# Fitting a helical minibinder to a STAS domain protein

The target was a putative NTP binding protein from Methylophaga that contains a STAS domain.

Target sequence: MTVSLDDATQRLIVSDVLTFETVAQNLAQSEPLIAELTTINVDLENVEHSDSAGLALLIQWLRMAKQQDKAIYFSNLPTQMQAMAKASGLETLLPQESL

Starting binder, 93 residues: SDEAEAELLLNQFAINLKEKNPPKERLEKFADKLEKLVDEGKFEEAIEVLLEEAKEYSKEMARIVREARRISKLDKSIFKYAIELIKEMAENQ

The site on the target was mostly helical. Ala56, Ile59 and Leu90 offered nonpolar surface, Gln60 and Arg63 supplied polar partners, and Phe20 sat in a loop. The binder made most of its contacts through helix 1, while helix 4 met the target's Phe20 and helix 5 reached from its Arg63 to its Gly89.

All structures and outcomes here were computed rather than measured, so real binding may differ. Each round modified the baseline, meaning the best design so far.

## Round 1

Against the starting baseline, p.Glu7Val + p.Ile64Tyr + p.Tyr81Glu + p.Glu88Gln was predicted to tie on binding. Binder position 7 gave up a hydrogen bond to target Gln60 and a salt bridge with target Arg63, and position 81 lost its hydrogen bond to target Gln67. Positions 64 and 88 kept their packing. Either those polar links were worth little, or the substitutions offset one another.

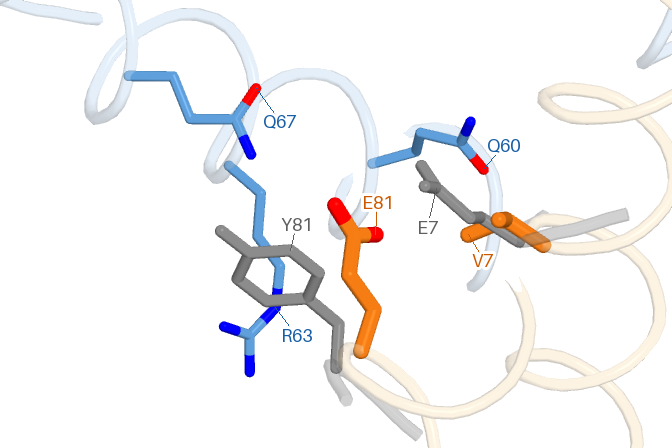
The p.Tyr81Glu and p.Glu7Val substitutions, with old side chains in gray, new ones in orange, and target Gln60, Arg63 and Gln67 in blue. Only one of the repeated predictions is pictured each time, with dashes for its possible hydrogen bonds; the text follows the consensus of the predictions, so the two can differ.

## Round 2

The bottom line on p.Glu5Asp + p.Asn11Ala + p.Gln12Ile + p.Arg63Ile was far poorer predicted binding. In helix 1, Ala11 could not hydrogen-bond to target Gln60, Asp5 only grazed target Ala24, and Ile12 kept target Ala53 but lost Ser52. Replacing the binder's own Arg63 removed packing on target Phe20 and a salt bridge with target Glu21. No single loss could be blamed.

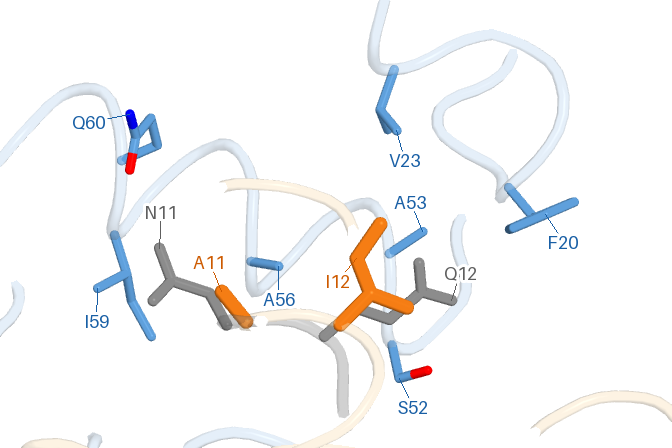
The p.Gln12Ile and p.Asn11Ala substitutions near target Ser52, Ala53, Ala56 and Gln60.

## Round 3

Under p.Leu9Val + p.Asn11Ser + p.Ile15Lys + p.Ile64Leu, the modelled interface became far weaker. The binder could not be placed reliably, leaving its new contacts unknown. Its Ile15 had rested against target Leu55, Ala56 and Leu90, so forcing a charged lysine into that greasy patch was a plausible cause, though it was not tested alone.

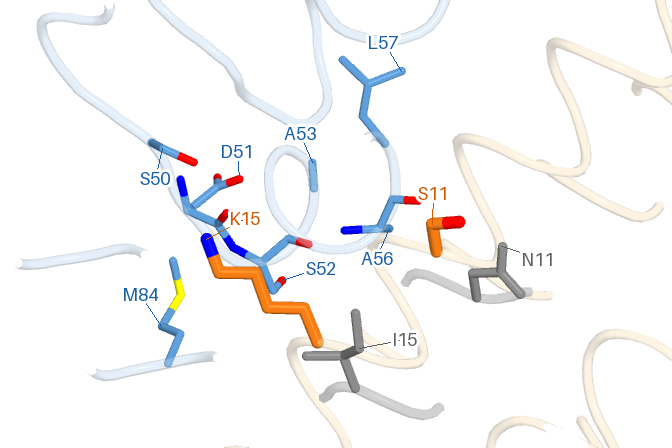
The p.Ile15Lys and p.Asn11Ser substitutions, overlaid on the earlier design's pose, near target Ser52, Ala53, Ala56 and Met84.

## Round 4

Against the baseline, p.Ala4Lys + p.Asn92Pro was predicted to lose on binding. Binder Lys4 gained a salt bridge with target Glu31, but Pro92 abandoned asparagine's packing and hydrogen bond with the backbone of target Gly89. Proline cannot donate that bond and tends to disrupt helices, which may have outweighed the new charge pair.

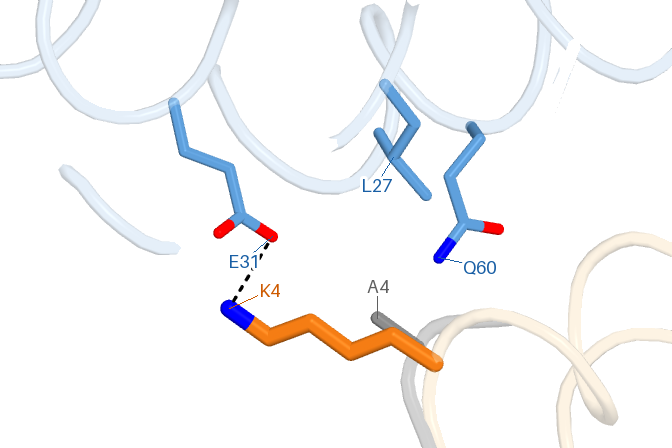
The p.Ala4Lys substitution beside target Leu27, Glu31 and Gln60.

## Round 5

For p.Leu85Lys + p.Met89Phe, the computed verdict was poorer binding. These helix 5 positions had packed against target Ile59 and Leu90 respectively, whereas their replacements only brushed the surface. Binder Asn11 also lost its hydrogen bond to target Gln60. A charge and a rigid ring were probably a poor exchange for two adaptable nonpolar chains.

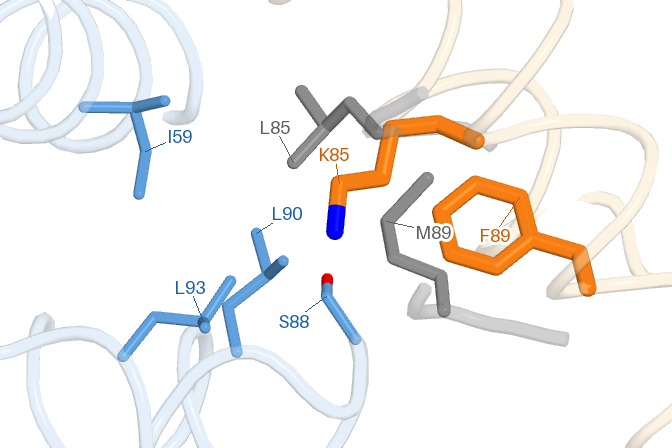
The p.Leu85Lys and p.Met89Phe substitutions with target Ile59, Ser88, Leu90 and Leu93.

## Round 6

Under p.Tyr81Ala + p.Glu84Asp, the predicted interface became stronger, and this design became the baseline. Binder Ala81 still packed against target Arg63, while Asp84 formed a salt bridge with it where glutamate had made no lasting contact. Removing the bulky ring may have let the charges meet, although neither substitution was isolated.

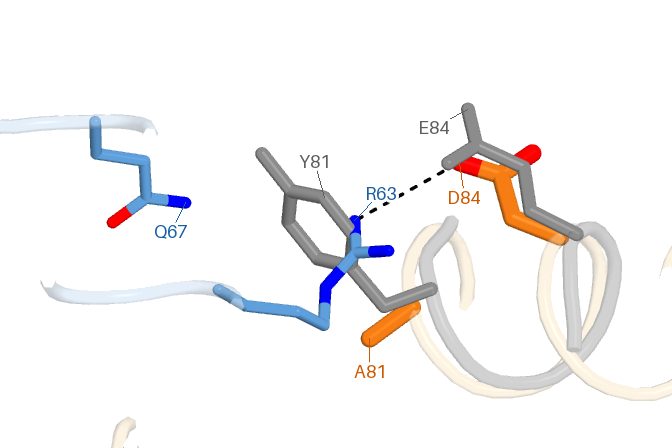
The p.Tyr81Ala and p.Glu84Asp substitutions beside target Arg63 and Gln67.

## Round 7

Against the new baseline, p.Gln12Ile won on predicted binding and was kept. Glutamine had hydrogen-bonded to target Ser52, while isoleucine packed against target Phe20, Ala53 and Ala56, nonpolar partners that suit its hydrocarbon chain. The backbones of binder Ala4 and Leu8 gained hydrogen bonds to target Gln60, though helix 4 lost some contact with target Phe20.

The same substitution had appeared in round 2, suggesting that the setback there came from its companions or the different background.

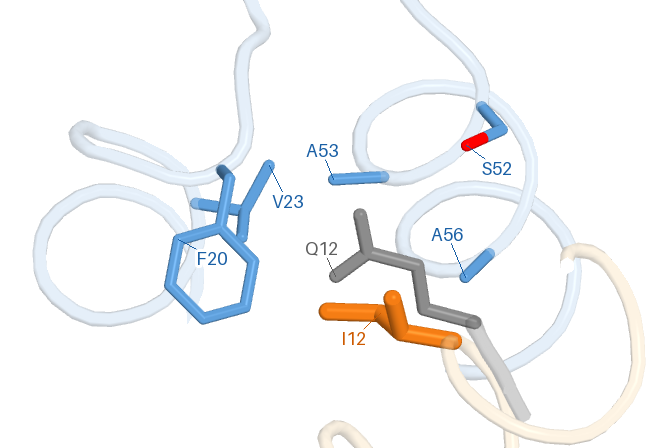
The p.Gln12Ile substitution among target Phe20, Val23, Ser52, Ala53 and Ala56.

## Round 8

The bottom line on p.Asn11Tyr was much poorer expected binding. Tyrosine reached target Ile59 but surrendered the hydrogen bond to target Gln60, which also lost its bonds to the backbones of binder Ala4 and Leu8. The large ring may have disturbed the seating of helix 1.

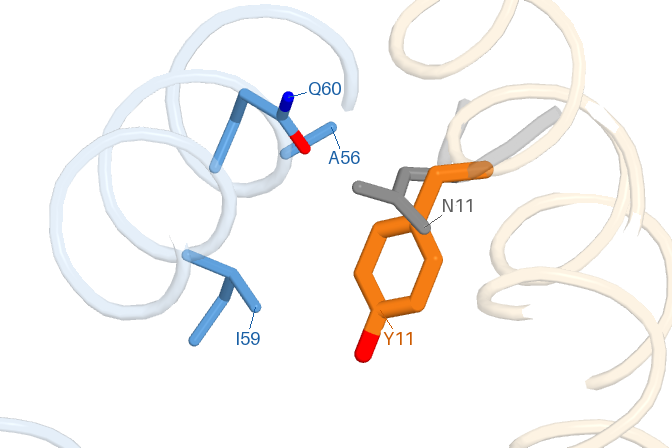
The p.Asn11Tyr substitution with target Ala56, Ile59 and Gln60.

## Round 9

With p.Leu17Phe + p.Leu85Val, the modelled interface weakened. Binder position 17 made no consistent target contact in either form. At position 85, the shorter valine retained target Leu90 but no longer reached Ile59. That lost reach was the more direct explanation, though an indirect effect of the phenylalanine remained possible.

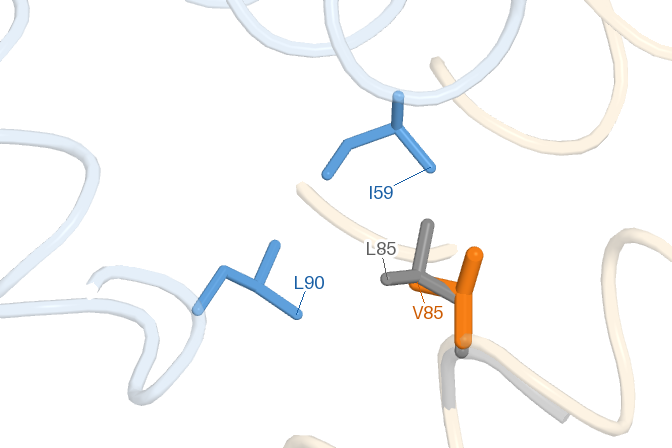
The p.Leu85Val substitution beside target Ile59 and Leu90.

## Round 10

Against the baseline, p.Glu5Leu was a predicted tie and was not kept. Leucine added target Leu27 to the existing contact with target Ala24, but binder Leu9 lost target Phe20, and contacts around target Gln60 were reshuffled. The gains and losses may have cancelled.

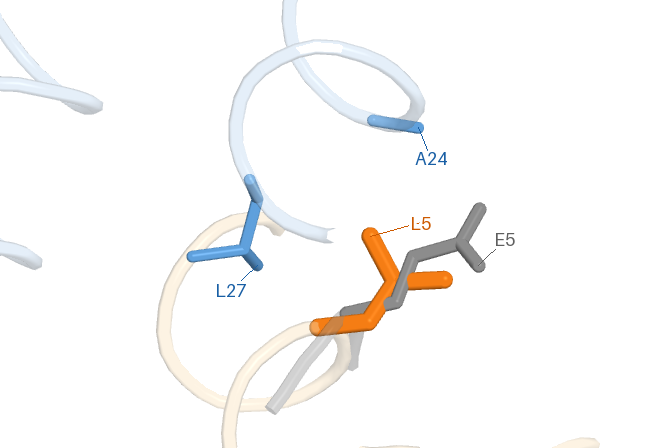
The p.Glu5Leu substitution near target Ala24 and Leu27.

## Round 11

The verdict on p.Asn11Ile + p.Glu53Val + p.Lys80Glu + p.Glu88Ile was improved predicted binding, and all four were carried forward. Binder Ile11 traded a hydrogen bond for packing against target Ala56, Ile59 and Gln60, apparently fitting where tyrosine had not. Binder Ile88 kept contact with target Leu93, now with a matching nonpolar side chain.

Binder Val53 had no stable target contact, and Glu80 only skimmed target Arg63. Positions 11 and 88 were therefore the likelier contributors, but the credit could not be divided.

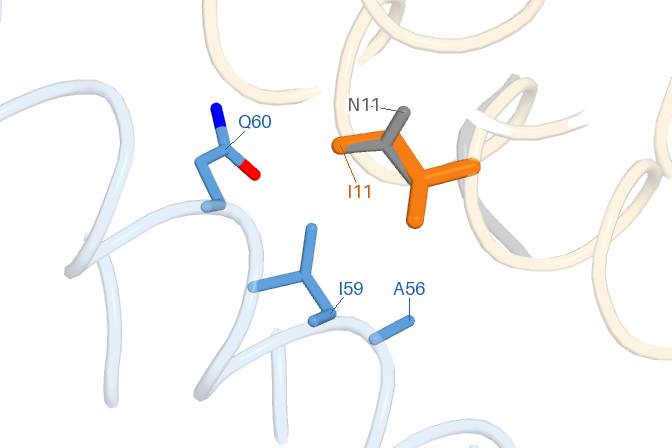
The p.Asn11Ile substitution with target Ala56, Ile59 and Gln60.

## Round 12

Under p.Ile64Val, the computed interface became neither stronger nor weaker, so isoleucine stayed. Both side chains packed from helix 4 onto target Phe20, suggesting that the extra carbon mattered little.

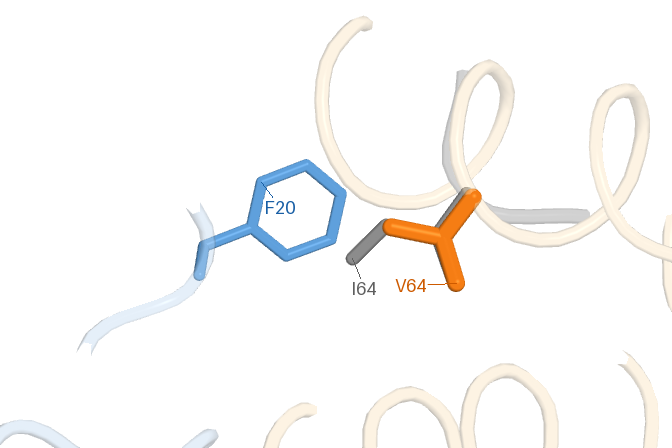
The p.Ile64Val substitution beside target Phe20.

## Round 13

Against the baseline, p.Ser1Tyr + p.Glu7Arg + p.Ile88Leu + p.Asn92Ser was predicted to lose heavily. Binder Arg7 replaced a salt bridge to target Arg63 with a potentially repulsive like charge, and Ser92 lost the hydrogen bond to target Gly89. Binder Leu88 still met target Leu93, while Tyr1 found no steady partner. The charge reversal and lost bond were the leading suspects.

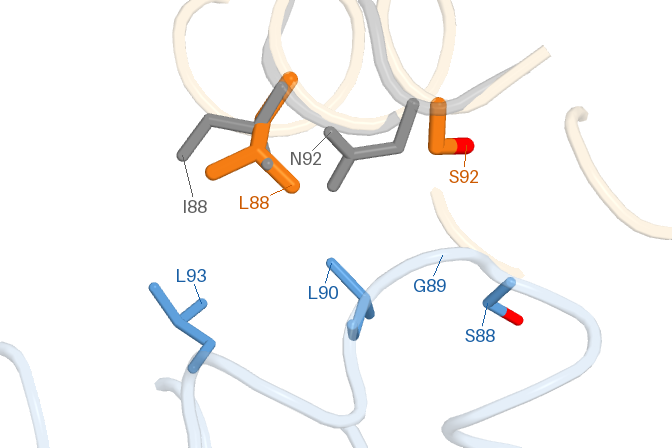
The p.Ile88Leu and p.Asn92Ser substitutions near target Ser88, Gly89, Leu90 and Leu93.

## Round 14

For p.Leu8Met, the bottom line was poorer modelled binding. Methionine kept leucine's contacts with target Val23, Leu27, Ala56 and Gln60 and added Leu57, while binder Ile11 lost its packing on target Gln60. The contacts did not clearly explain the decline, though methionine's flexible chain may cost more to hold still.

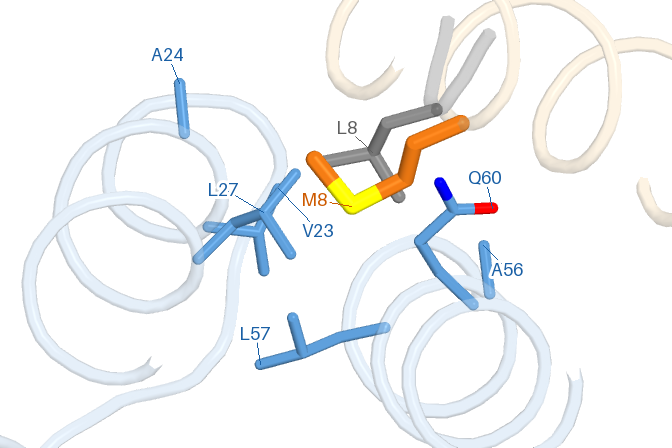
The p.Leu8Met substitution among target Val23, Leu27, Ala56, Leu57 and Gln60.

## Round 15

Under p.Ala81Leu, the predicted interface became weaker. Leucine retained target Arg63 and reached Ile59, but binder Leu85 lost contact with target Leu90. Extra bulk here may have shifted helix 5 at the expense of packing one turn along.

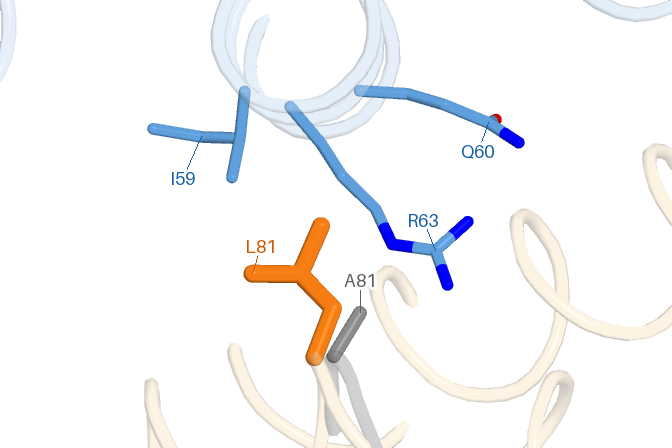
The p.Ala81Leu substitution beside target Ile59, Gln60 and Arg63.

## Round 16

Compared with the baseline, p.Ala4Gly tied on expected binding, and alanine stayed. This binder position hydrogen-bonded to target Gln60 through its backbone, an interaction that glycine preserved without a side chain.

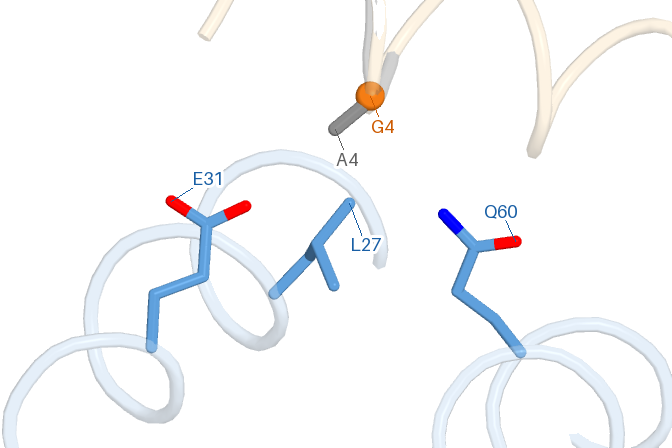
The p.Ala4Gly substitution near target Leu27, Glu31 and Gln60.

## Round 17

The verdict on p.Ser1Phe + p.Glu5Asn + p.Ile11Val + p.Ala81Gln was far poorer predicted binding. Binder Phe1 made no lasting contact, Asn5 scarcely reached target Ala24, and Val11 lost target Gln60. Binder Gln81 gained a hydrogen bond to that glutamine, but Ala4 lost its own, and Asp84 lost its salt bridge with target Arg63. Crowding at position 81 may again have contributed.

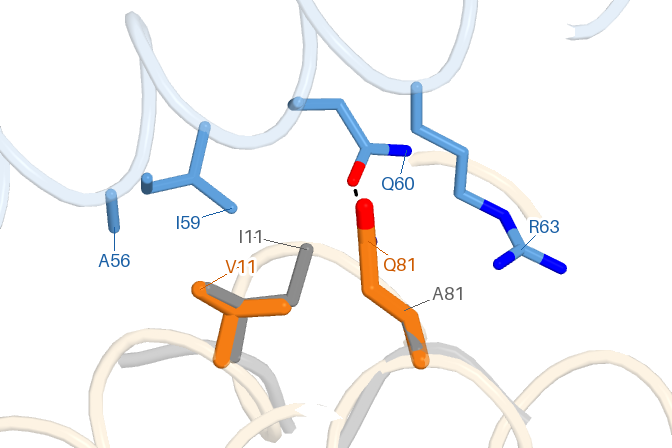
The p.Ile11Val and p.Ala81Gln substitutions with target Ala56, Ile59, Gln60 and Arg63.

## Round 18

With p.Leu8Val + p.Ile12Leu, the modelled interface weakened. Binder Val8 kept its predecessor's partners and added target Leu57, while Leu12 exchanged target Ala56 for Ser52. Binder Ala4 lost its bond to target Gln60, and Leu85 its packing on target Ile59. Both substitutions preserved nonpolar chemistry, so shape probably made the difference.

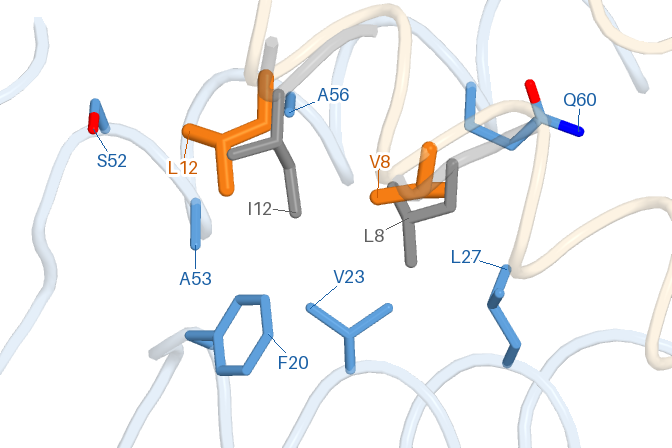
The p.Leu8Val and p.Ile12Leu substitutions among target Phe20, Val23, Leu27, Ser52 and Ala56.

## What this target wants from a binder

The best design came from round 11, with predicted binding far better than at the start. It carried p.Asn11Ile + p.Gln12Ile + p.Glu53Val + p.Lys80Glu + p.Tyr81Ala + p.Glu84Asp + p.Glu88Ile.

Final binder: SDEAEAELLLIIFAINLKEKNPPKERLEKFADKLEKLVDEGKFEEAIEVLLEVAKEYSKEMARIVREARRISKLDKSIFEAAIDLIKIMAENQ

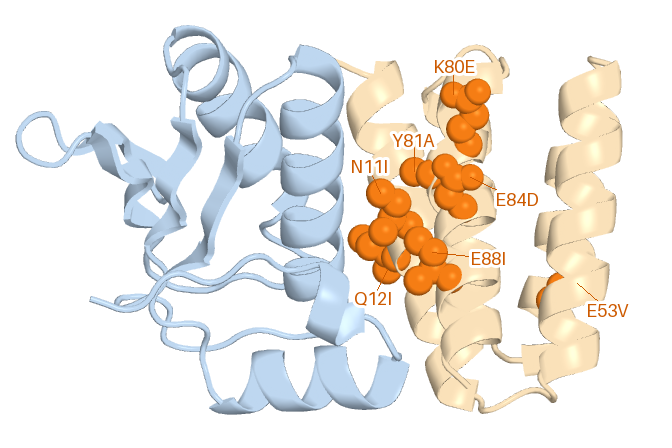
The final complex, with the target in pale blue, the binder in pale orange, and side chains changed from the start as orange spheres.

The predictions favored a branched, nonpolar face on binder helix 1, with Leu8, Ile11, Ile12 and Ile15 surrounding target Ala56. Isoleucine at 12 had the clearest support, having helped as a lone substitution.

On helix 5, they favored a small Ala81 paired with an acidic Asp84 facing target Arg63. Nonpolar binder Leu85, Ile88 and Met89 covered target Ile59, Leu90 and Leu93, and binder Asn92 bonded to the backbone of target Gly89. Binder positions 4, 5 and 64 each tolerated a change.

The predictions disfavored methionine at binder position 8, tyrosine at 11 and leucine at 81. Less certainly, because these came in groups, they also argued against lysine at 15 or 85, arginine at 7, and replacing Asn92. Overall, they favored side chains that fitted the surface while leaving their neighbors' contacts largely intact.